# Editing an antibody against acylphosphatase

The starting design is an antibody Fv whose heavy and light chains sit across helix and strand residues of its target, a Psychromonas acylphosphatase.

Target: MEEQDIQYVYKAIVKGKVQGVGFRYFTSKQAKRFNVLGHAKNLQDGSVEVLMLAKKASLLSLIQWLENGPETAIVESFEGEFIDVTEIGDEKPSGFSCL

Starting design: VH: DVQLQESGPSLVKPSQTLSLTCSVTGDTPKSYLISWIRKFPGNRLEYMGYVSYRRNSIYNPSLKSRISITRDTSKNQYYLDLNSVTTEDTATYYCANPTLDYWGQGTLVTVSA VL: DIVLTQSPATLSVTPGNSVSLSCRASQSVPIQLHWYQQKSHESPRLLIKFIELQMSGIPSRFSGSGSGTDFTLSINSVETEDFGMYFCQQRHRGQATFGGGTKLEIK

Computed backbone of the complex, before any changes:
């Protein structure tokens, strides 16, 4: 059973027309569909932070969707980094939140 | 479905401005975005840039002084202008979507006296 | 500025044999490393997205792997239709950069 349920933490910044257009809501719906925990959080500069905790396959599914986002949004860039799971500490998400 | 088609002159003289159009047709949202890429005769690919939905332009720094990428949303057209061309600008020019997963057919532009 | 260096520049192979194409990045690329094929007189075709995600319609003999700065495109049992140019591509700070390419040709 070495094919373990390894969880990845990926934090991405999504730039474009992504606030006030339902982006966080649609992201949360896709995250639940793909079994991804985390959040979509509006940042002061108009971008959205998307934190994703999932198996690799689930993570890639949500990332592929995020490149385009919902029809109401315009995604101009999507960039992120893997984070060591220990760095999220006591704030490990139990679902997918819009913040 | 979306269709991308590059058009413009196939021959441009040195020191002139190279002007190309990318026409976007098919089932597109109003705010479709386009990037420009070129491929040199030695098979090197170079990303050139795009214009954002807010009409701000994002350019490859190596081209910044010579390039202009603009759009006309009423026509679903995107324009590439490259000033003061030299023979080193001979290439096949492509437009593509922002994630670069769908490309036009490309148009060869030769810069020659 | 992330530079992608592909090696070898040319790879000669007999159909039926397997090959690996290398792409090395000057800085770590977490996930946005992609592979394209370009045959003569065609536009680039996306093969692999996000290091390892095979695009729909791409033959299973193509696979991607790697992490950090070292990435590989593998072609198991090369077919005659596979000959052409292969490029890796990444995006950083809104700028896409391409590797110099590997030409896959018949031996």
């Amino acid at each position: 059973m070495e094919e373990q349920d390894i969880q990845y933490v990926y934090k991405a910044i999504v730039k474009g027309k992504v606030q006030g257009v339902g982006f966080r809501y649609f992201t949360s719906k896709q995250a639940k569909r793909f079994n991804v925990l985390g959040h979509a959080k509006n940042l002061q500069d108009g971008s959205v932070e998307v934190l994703m905790l999932a198996k690799k396959a689930s993570l890639l599914s949500l990332i592929q969707w995020l490149e385009n986002g919902p029809e109401t949004a315009i995604v101009e860039s999507f960039e992120g980094e893997f984070i060591d799971v220990t760095e999220i500490g006591d704030e490990k998400p139990s679902g997918f939140s819009c913040l | 479905d979306v269709q991308l088609q590059e058009s413009g002159p196939s021959l441009v003289k040195p020191s002139q401005t190279l002007s190309l159009t990318c026409s976007v047709t098919g089932d597109t949202p109003k705010s479709y975005l386009i990037s420009w890429i070129r491929k040199f005769p030695g098979n090197r690919l170079e990303y050139m840039g795009y214009v954002s939905y807010r009409r701000n332009s994002i350019y490859n720094p190596s081209l910044k002084s010579r390039i202009s990428i603009t759009r006309d949303t009423s026509k679903n057209q995107y324009y590439l202008d490259l000033n003061s061309v030299t023979t080193e600008d001979t290439a096949t020019y492509y437009c593509a979507n922002p994630t670069l997963d769908y490309w036009g057919q490309g148009t060869l532009v030769t810069v020659s006296a | 500025d992330i530079v992608l260096t592909q090696s070898p520049a040319t790879l000669s192979v007999t159909p039926g044999n397997s090959v690996s194409l290398s792409c090395r990045a000057s800085q770590s690329v977490p996930i946005q490393l992609h592979w394209y094929q370009q045959k003569s007189h065609e536009s680039p075709r996306l093969l692999i997205k996000f290091i390892e995600l095979q695009m729909s319609g791409i033959p299973s003999r193509f696979s991607g792997s790697g992490s950090g700065t070292d990435f590989t495109l593998s072609i198991n049992s090369v077919e005659t239709e596979d000959f052409g140019m292969y490029f890796c591509q990444q995006r950083h700070r809104g700028q896409a950069t391409f590797g110099g390419g590997t030409k896959l040709e018949i031996k």

Numbering is sequential along each chain. Heavy Ser31, Leu33, Tyr50 and Tyr53 gather around target Ile74 and Glu76, while light Pro30, Gln32, Arg93 and Gly94 follow the target strand from Phe78 to Glu81. Light Ile31 and Phe50 rest on the helical surface, where light Lys49 and Glu52 form salt bridges with target Glu67 and Lys56, respectively.

All structures and verdicts here come from computed models and their scores, not from measured affinities.

## 1. What do light Glu52 to Gln and Met55 to Ser do?

Predicted binding is about the same, so the starting design stays. Light Gln52 still touches target Leu60 but, being neutral, gives up the salt bridge to Lys56, which suggests that this bridge is dispensable. Light position 55 makes no lasting contact in either form.

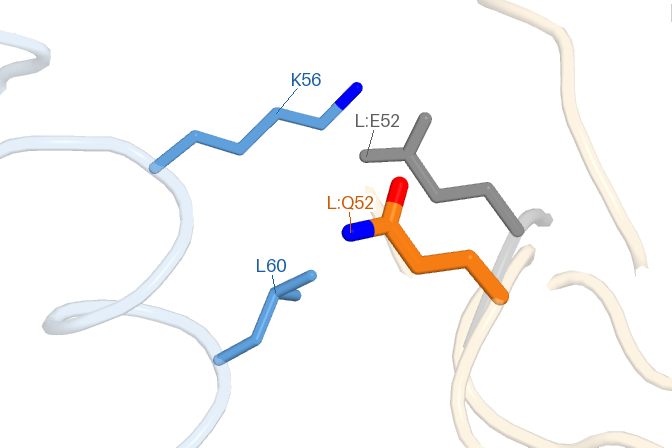
Light Glu52 to Gln beside target Lys56 and Leu60, with the old side chain gray, the new one orange and target residues blue. The close-ups each come from a single predicted structure, whose polar contacts are dashed; some don't hold up in repeat predictions, and the text doesn't count them.

## 2. How does light Arg93 to Ser fare?

This candidate is superior by the score and becomes the best design so far. Both residues hydrogen-bond to target Glu79 through their backbone, so the contacts do not explain the gain.

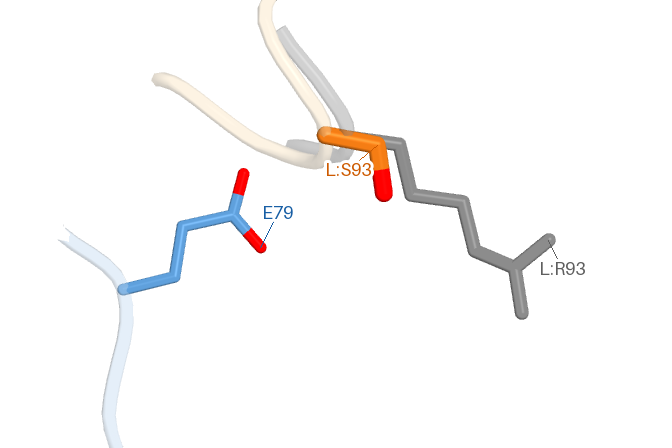
Light Arg93 to Ser beside target Glu79.

## 3. What follows from heavy Tyr53 to Asn and light Glu52 to Arg?

The pair is predicted to weaken binding greatly and is dropped. Heavy Tyr53 lies against target Lys17, Ile74 and Glu76, and light Glu52 pairs with target Lys56, but the edited antibody cannot be placed reliably. Losing the broad ring, setting a positive charge near that lysine, or both could be responsible.

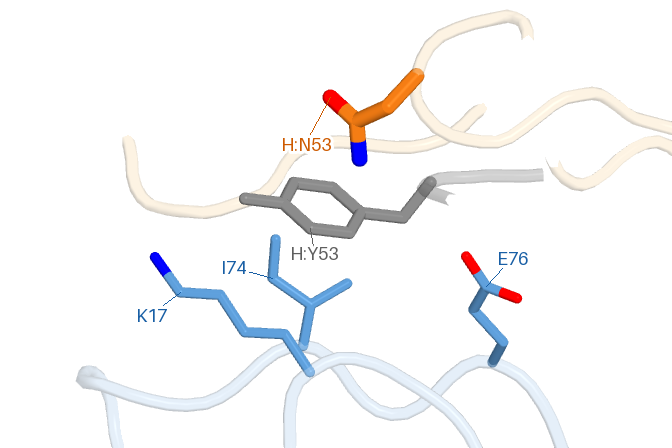
Heavy Tyr53 to Asn, laid onto the earlier pose, with target Lys17, Ile74 and Glu76.

## 4. What about heavy Ser31 to Asn and light Pro30 to Glu?

These edits are computed to be unfavorable and are not kept. Heavy Asn31 meets target Ile74 more fully than serine does. Light Glu30 trades proline's packing on target Phe82 for a hydrogen bond to its backbone, but sits near the equally negative Glu81. Light Ser93 and Gly94 also lose their bonds to target Glu79, so repulsion may be unsettling this edge.

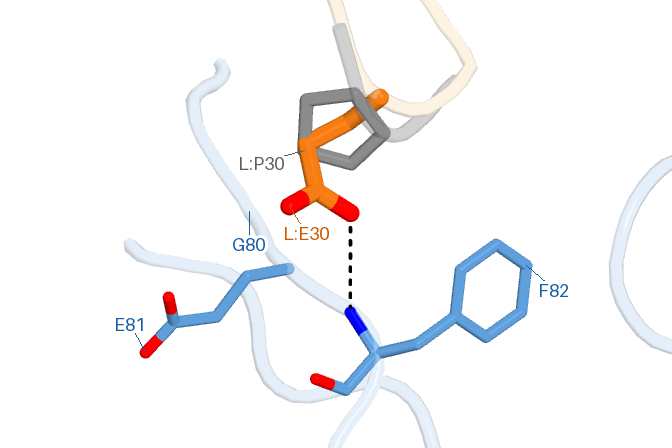
Light Pro30 to Glu beside target Gly80, Glu81 and Phe82.

## 5. How do heavy Arg55 to Gly and Thr99 to Lys compare?

The candidate is predicted to bind more tightly, and both edits carry forward. Heavy Lys99 keeps threonine's contact with target Glu67 and adds a hydrogen bond to Asn68. A long, positive side chain plausibly suits this acidic, polar spot. Heavy position 55 has no persistent contact before or after, though its contribution cannot be separated.

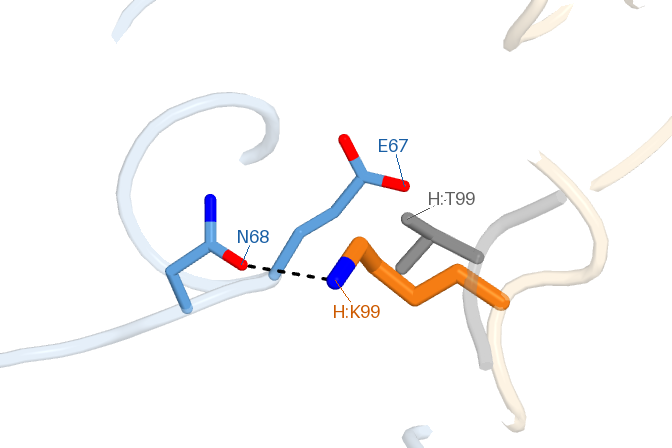
Heavy Thr99 to Lys beside target Glu67 and Asn68.

## 6. What happens with heavy Leu33 to Met and light Leu53 to Met?

The score hardly moves, and neither edit is adopted. Heavy Met33 keeps target Glu76 but loses Ile74, while light Met53 keeps target Leu60 and adds Gln64. One medium-sized nonpolar side chain seems able to stand in for another.

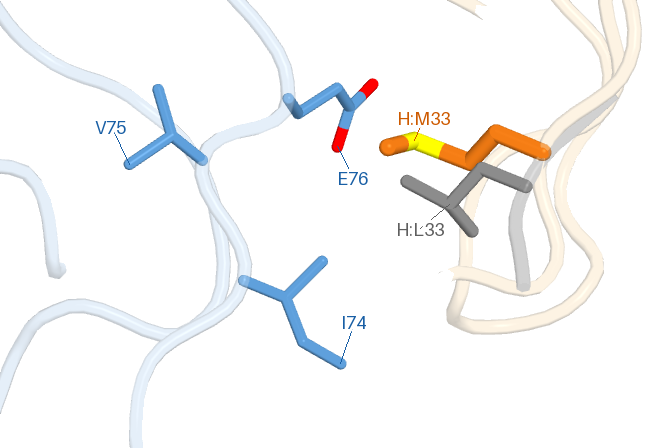
Heavy Leu33 to Met beside target Ile74, Val75 and Glu76.

## 7. Where do heavy Asn56 to Asp and light Pro30 to Gly lead?

They leave predicted binding essentially unchanged and are set aside. Without proline's ring, light position 30 gives up its packing against target Glu81 and Phe82. Light His92 gains hydrogen bonds to target Gly80 and Glu81, perhaps compensating. Neither residue at heavy position 56 holds a contact.

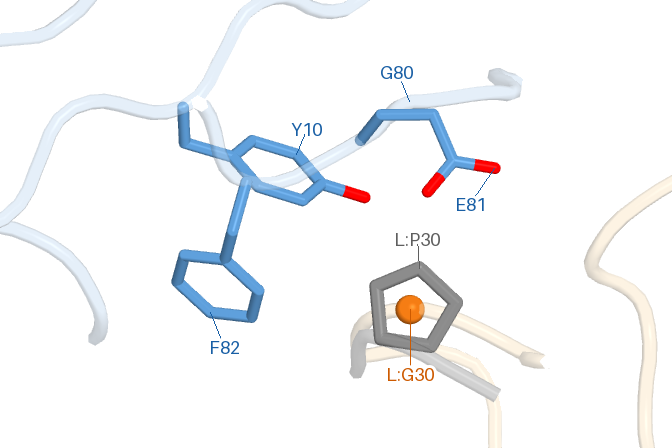
Light Pro30 to Gly beside target Tyr10, Gly80, Glu81 and Phe82.

## 8. What is the effect of heavy Ser31 to Gly and Leu33 to Asp?

By the score, this candidate is far inferior, and it is discarded. Heavy Gly31 only grazes target Ile74, where serine packs. Heavy Asp33 loses leucine's packing on target Ile74 and Glu76 and brings a negative charge near that glutamate. Lost packing and repulsion probably both count.

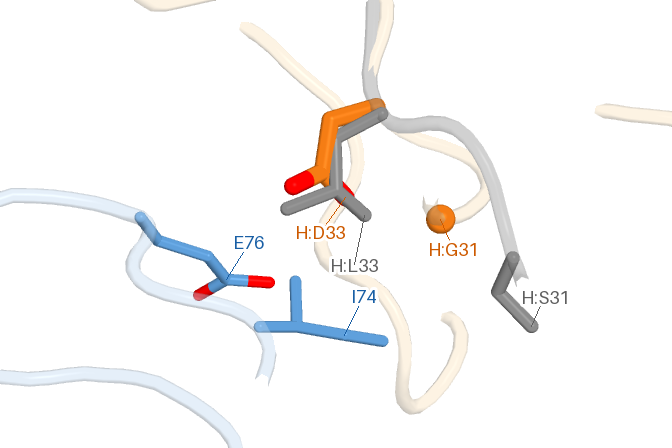
Heavy Leu33 to Asp and Ser31 to Gly beside target Ile74 and Glu76.

## 9. How does light Pro30 to Gly fare alongside His92 to Gln?

The result is level by the score with the best design so far, which stays. Light Gly30 again only brushes the strand. Light Gln92 hydrogen-bonds to the backbone of target Gly80, whereas histidine merely skims Glu79, but the exchange brings no net gain.

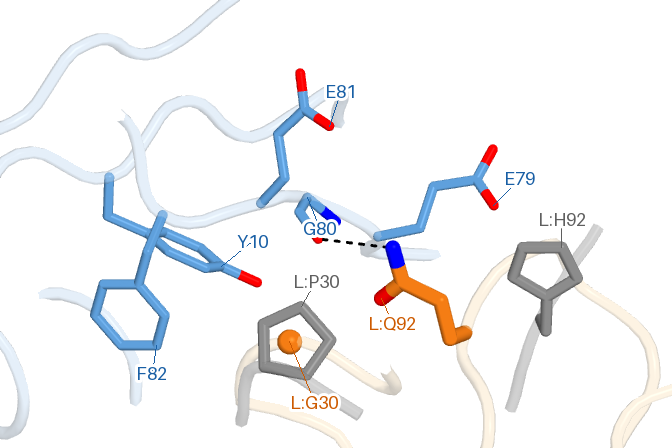
Light Pro30 to Gly and His92 to Gln beside target Tyr10 and Glu79 through Phe82.

## 10. What do heavy Leu33 to Arg and Lys99 to Asn do?

Much weaker binding is predicted, so both are rejected. Heavy Arg33 leaves target Ile74 and Glu76 for a salt bridge with Glu71 and backbone bonds to Asn68 and Gly69. Heavy Asn99 still bonds to target Asn68 but touches Gln64 instead of Glu67. The pose shifts, costing heavy Tyr50 and Tyr53 contacts that the new ones apparently cannot replace.

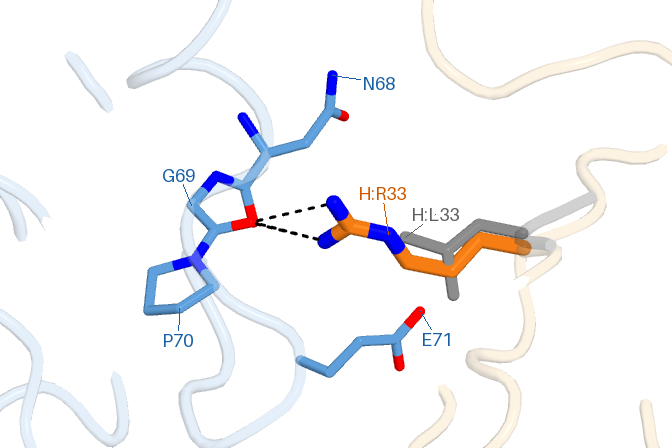
Heavy Leu33 to Arg beside target Asn68 through Glu71, with the old binder laid onto the new pose.

## 11. What comes of light Lys49 to Thr and Ser93 to Asn?

Together they are predicted to weaken binding and are left behind. Light Lys49, a framework residue, touches target Gln64 and pairs with Glu67, and the short, neutral threonine does neither. Light Asn93 preserves the backbone bond to target Glu79, making the lost lysine the likelier cause.

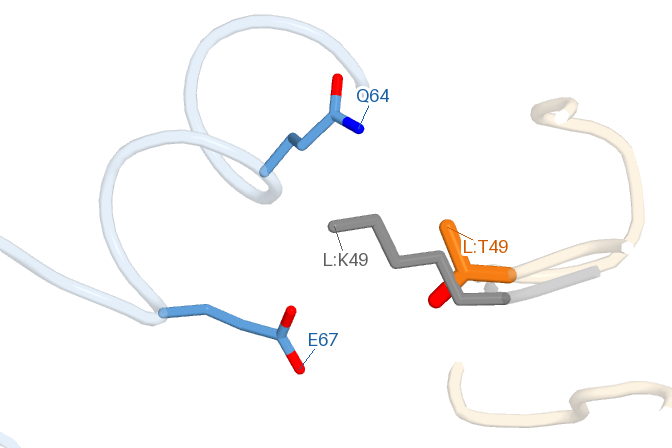
Light Lys49 to Thr beside target Gln64 and Glu67.

## 12. How do light Pro30 to His and Phe50 to Glu perform?

This pair is computed to be strongly unfavorable and is dropped. Light His30 retains proline's contacts with target Glu81 and Phe82 and adds a hydrogen bond. Light Glu50, however, replaces a ring lying on target Ile63, Glu67 and Phe78 with a negative charge near Glu67, probably a poor match for this partly greasy, partly acidic patch.

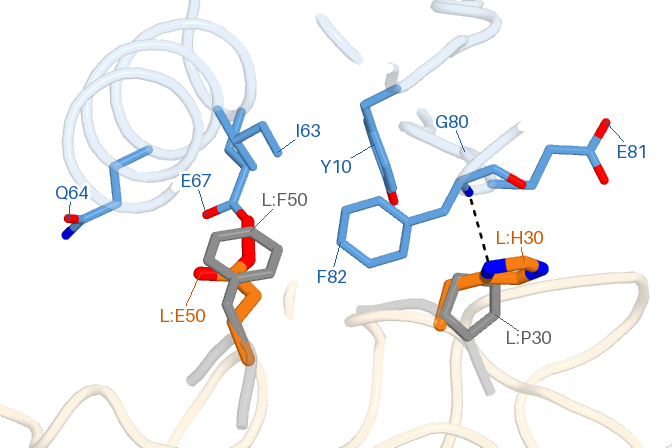
Light Pro30 to His and Phe50 to Glu among target residues including Ile63, Glu67, Glu81 and Phe82.

## 13. What does light Ile31 to Leu do?

The edit is computed to be roughly neutral, and isoleucine stays. Both isomers rest against target Tyr10 and Leu60, suggesting that this nonpolar surface accepts either branching pattern.

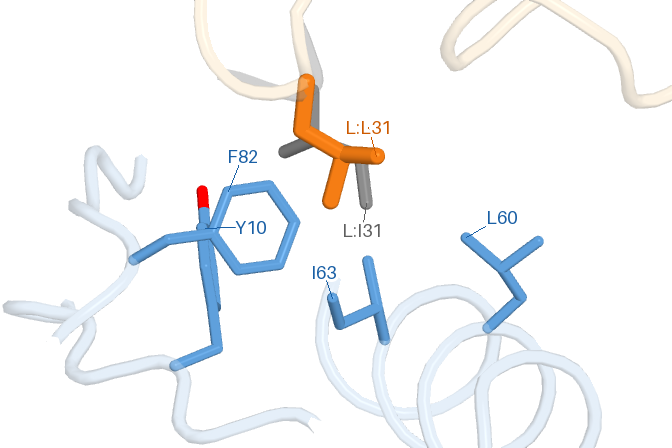
Light Ile31 to Leu beside target Tyr10, Leu60, Ile63 and Phe82.

## 14. What happens with light His92 to Lys and Ala96 to Pro?

They are predicted to strengthen binding, and both join the best design so far. Where histidine only skims target Glu79, light Lys92 makes a backbone-to-backbone bond with target Gly80 and a salt bridge with Glu81. Candidates 7 and 9 also bond to Gly80 without gain, so the charge pair may matter more. Light position 96 makes no regular contact, but proline could contribute by stiffening the loop.

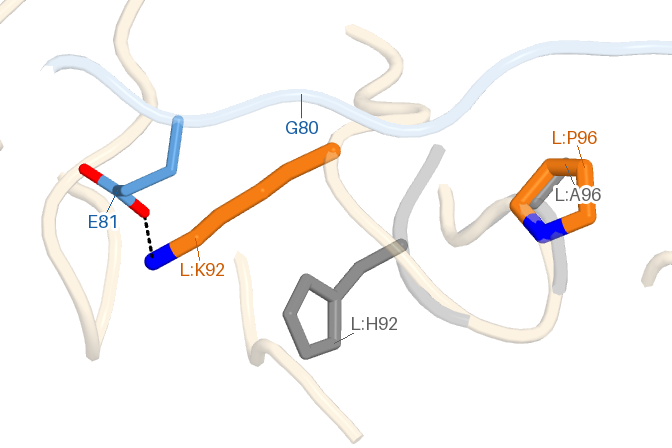
Light His92 to Lys and Ala96 to Pro beside target Gly80 and Glu81, with the old binder laid onto the new pose.

## 15. How do heavy Ser31 to Val and Leu33 to Tyr compare?

The candidate is predicted to bind far more weakly and is not kept. Heavy Val31 loses serine's contact with target Ile74. Heavy Tyr33 keeps leucine's contact with target Glu76, bonds to its backbone and reaches Ile74. The larger ring may be hard to accommodate, but the contacts do not explain so large a drop.

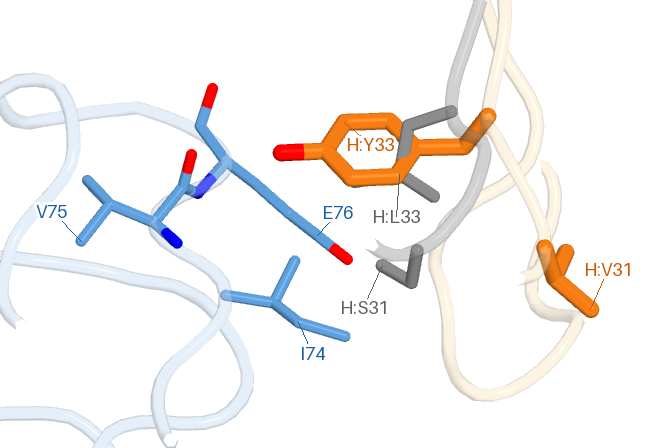
Heavy Leu33 to Tyr and Ser31 to Val beside target Ile74, Val75 and Glu76.

## 16. What about heavy Leu33 to Asn and Pro98 to Leu?

This candidate is inferior by the score, so the best design so far stands. Heavy Asn33 adds a hydrogen bond to target Glu76, and heavy Leu98 presses on that residue where proline hardly reaches. Heavy Tyr50 loses its own bond to it, however, and light Ile31 and Phe50 lose target Ile63 and Phe78, respectively. The new contacts may displace better ones.

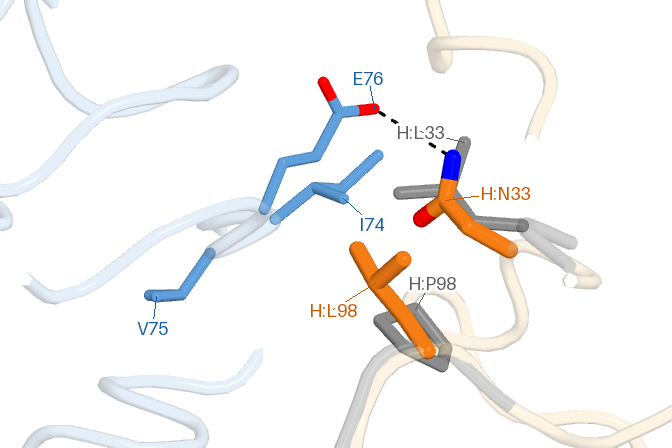
Heavy Leu33 to Asn and Pro98 to Leu beside target Ile74, Val75 and Glu76.

## What the predictions favor

The overall best is candidate 14, far superior to the start by the score and with a confidently predicted interface. It carries heavy Arg55 to Gly and Thr99 to Lys, plus light His92 to Lys, Arg93 to Ser and Ala96 to Pro.

Final design: VH: DVQLQESGPSLVKPSQTLSLTCSVTGDTPKSYLISWIRKFPGNRLEYMGYVSYRGNSIYNPSLKSRISITRDTSKNQYYLDLNSVTTEDTATYYCANPKLDYWGQGTLVTVSA VL: DIVLTQSPATLSVTPGNSVSLSCRASQSVPIQLHWYQQKSHESPRLLIKFIELQMSGIPSRFSGSGSGTDFTLSINSVETEDFGMYFCQQRKSGQPTFGGGTKLEIK

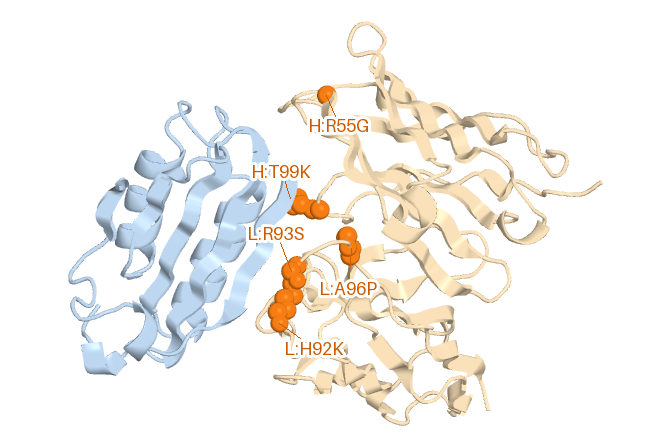
The final complex, with the target pale blue, the binder pale orange and side chains that differ from the start as orange spheres.

The predictions favor lysines facing the target's acidic patches: light 49 and heavy 99 near target Glu67, and light 92 at target Glu81. Between these, they favor nonpolar packing, with phenylalanine at light 50 and isoleucine or leucine at light 31. Around target Ile74 and Glu76, the preferred heavy-chain set is serine at 31, leucine or methionine at 33, and tyrosines at 50 and 53. At light 93, serine is preferred to arginine.

Most edits come in pairs, so these preferences are largely inferences. They argue against acidic side chains beside target Glu67, Glu76 or Glu81, against charged, polar or aromatic replacements at heavy 33, and against trading established packing for extra hydrogen bonds.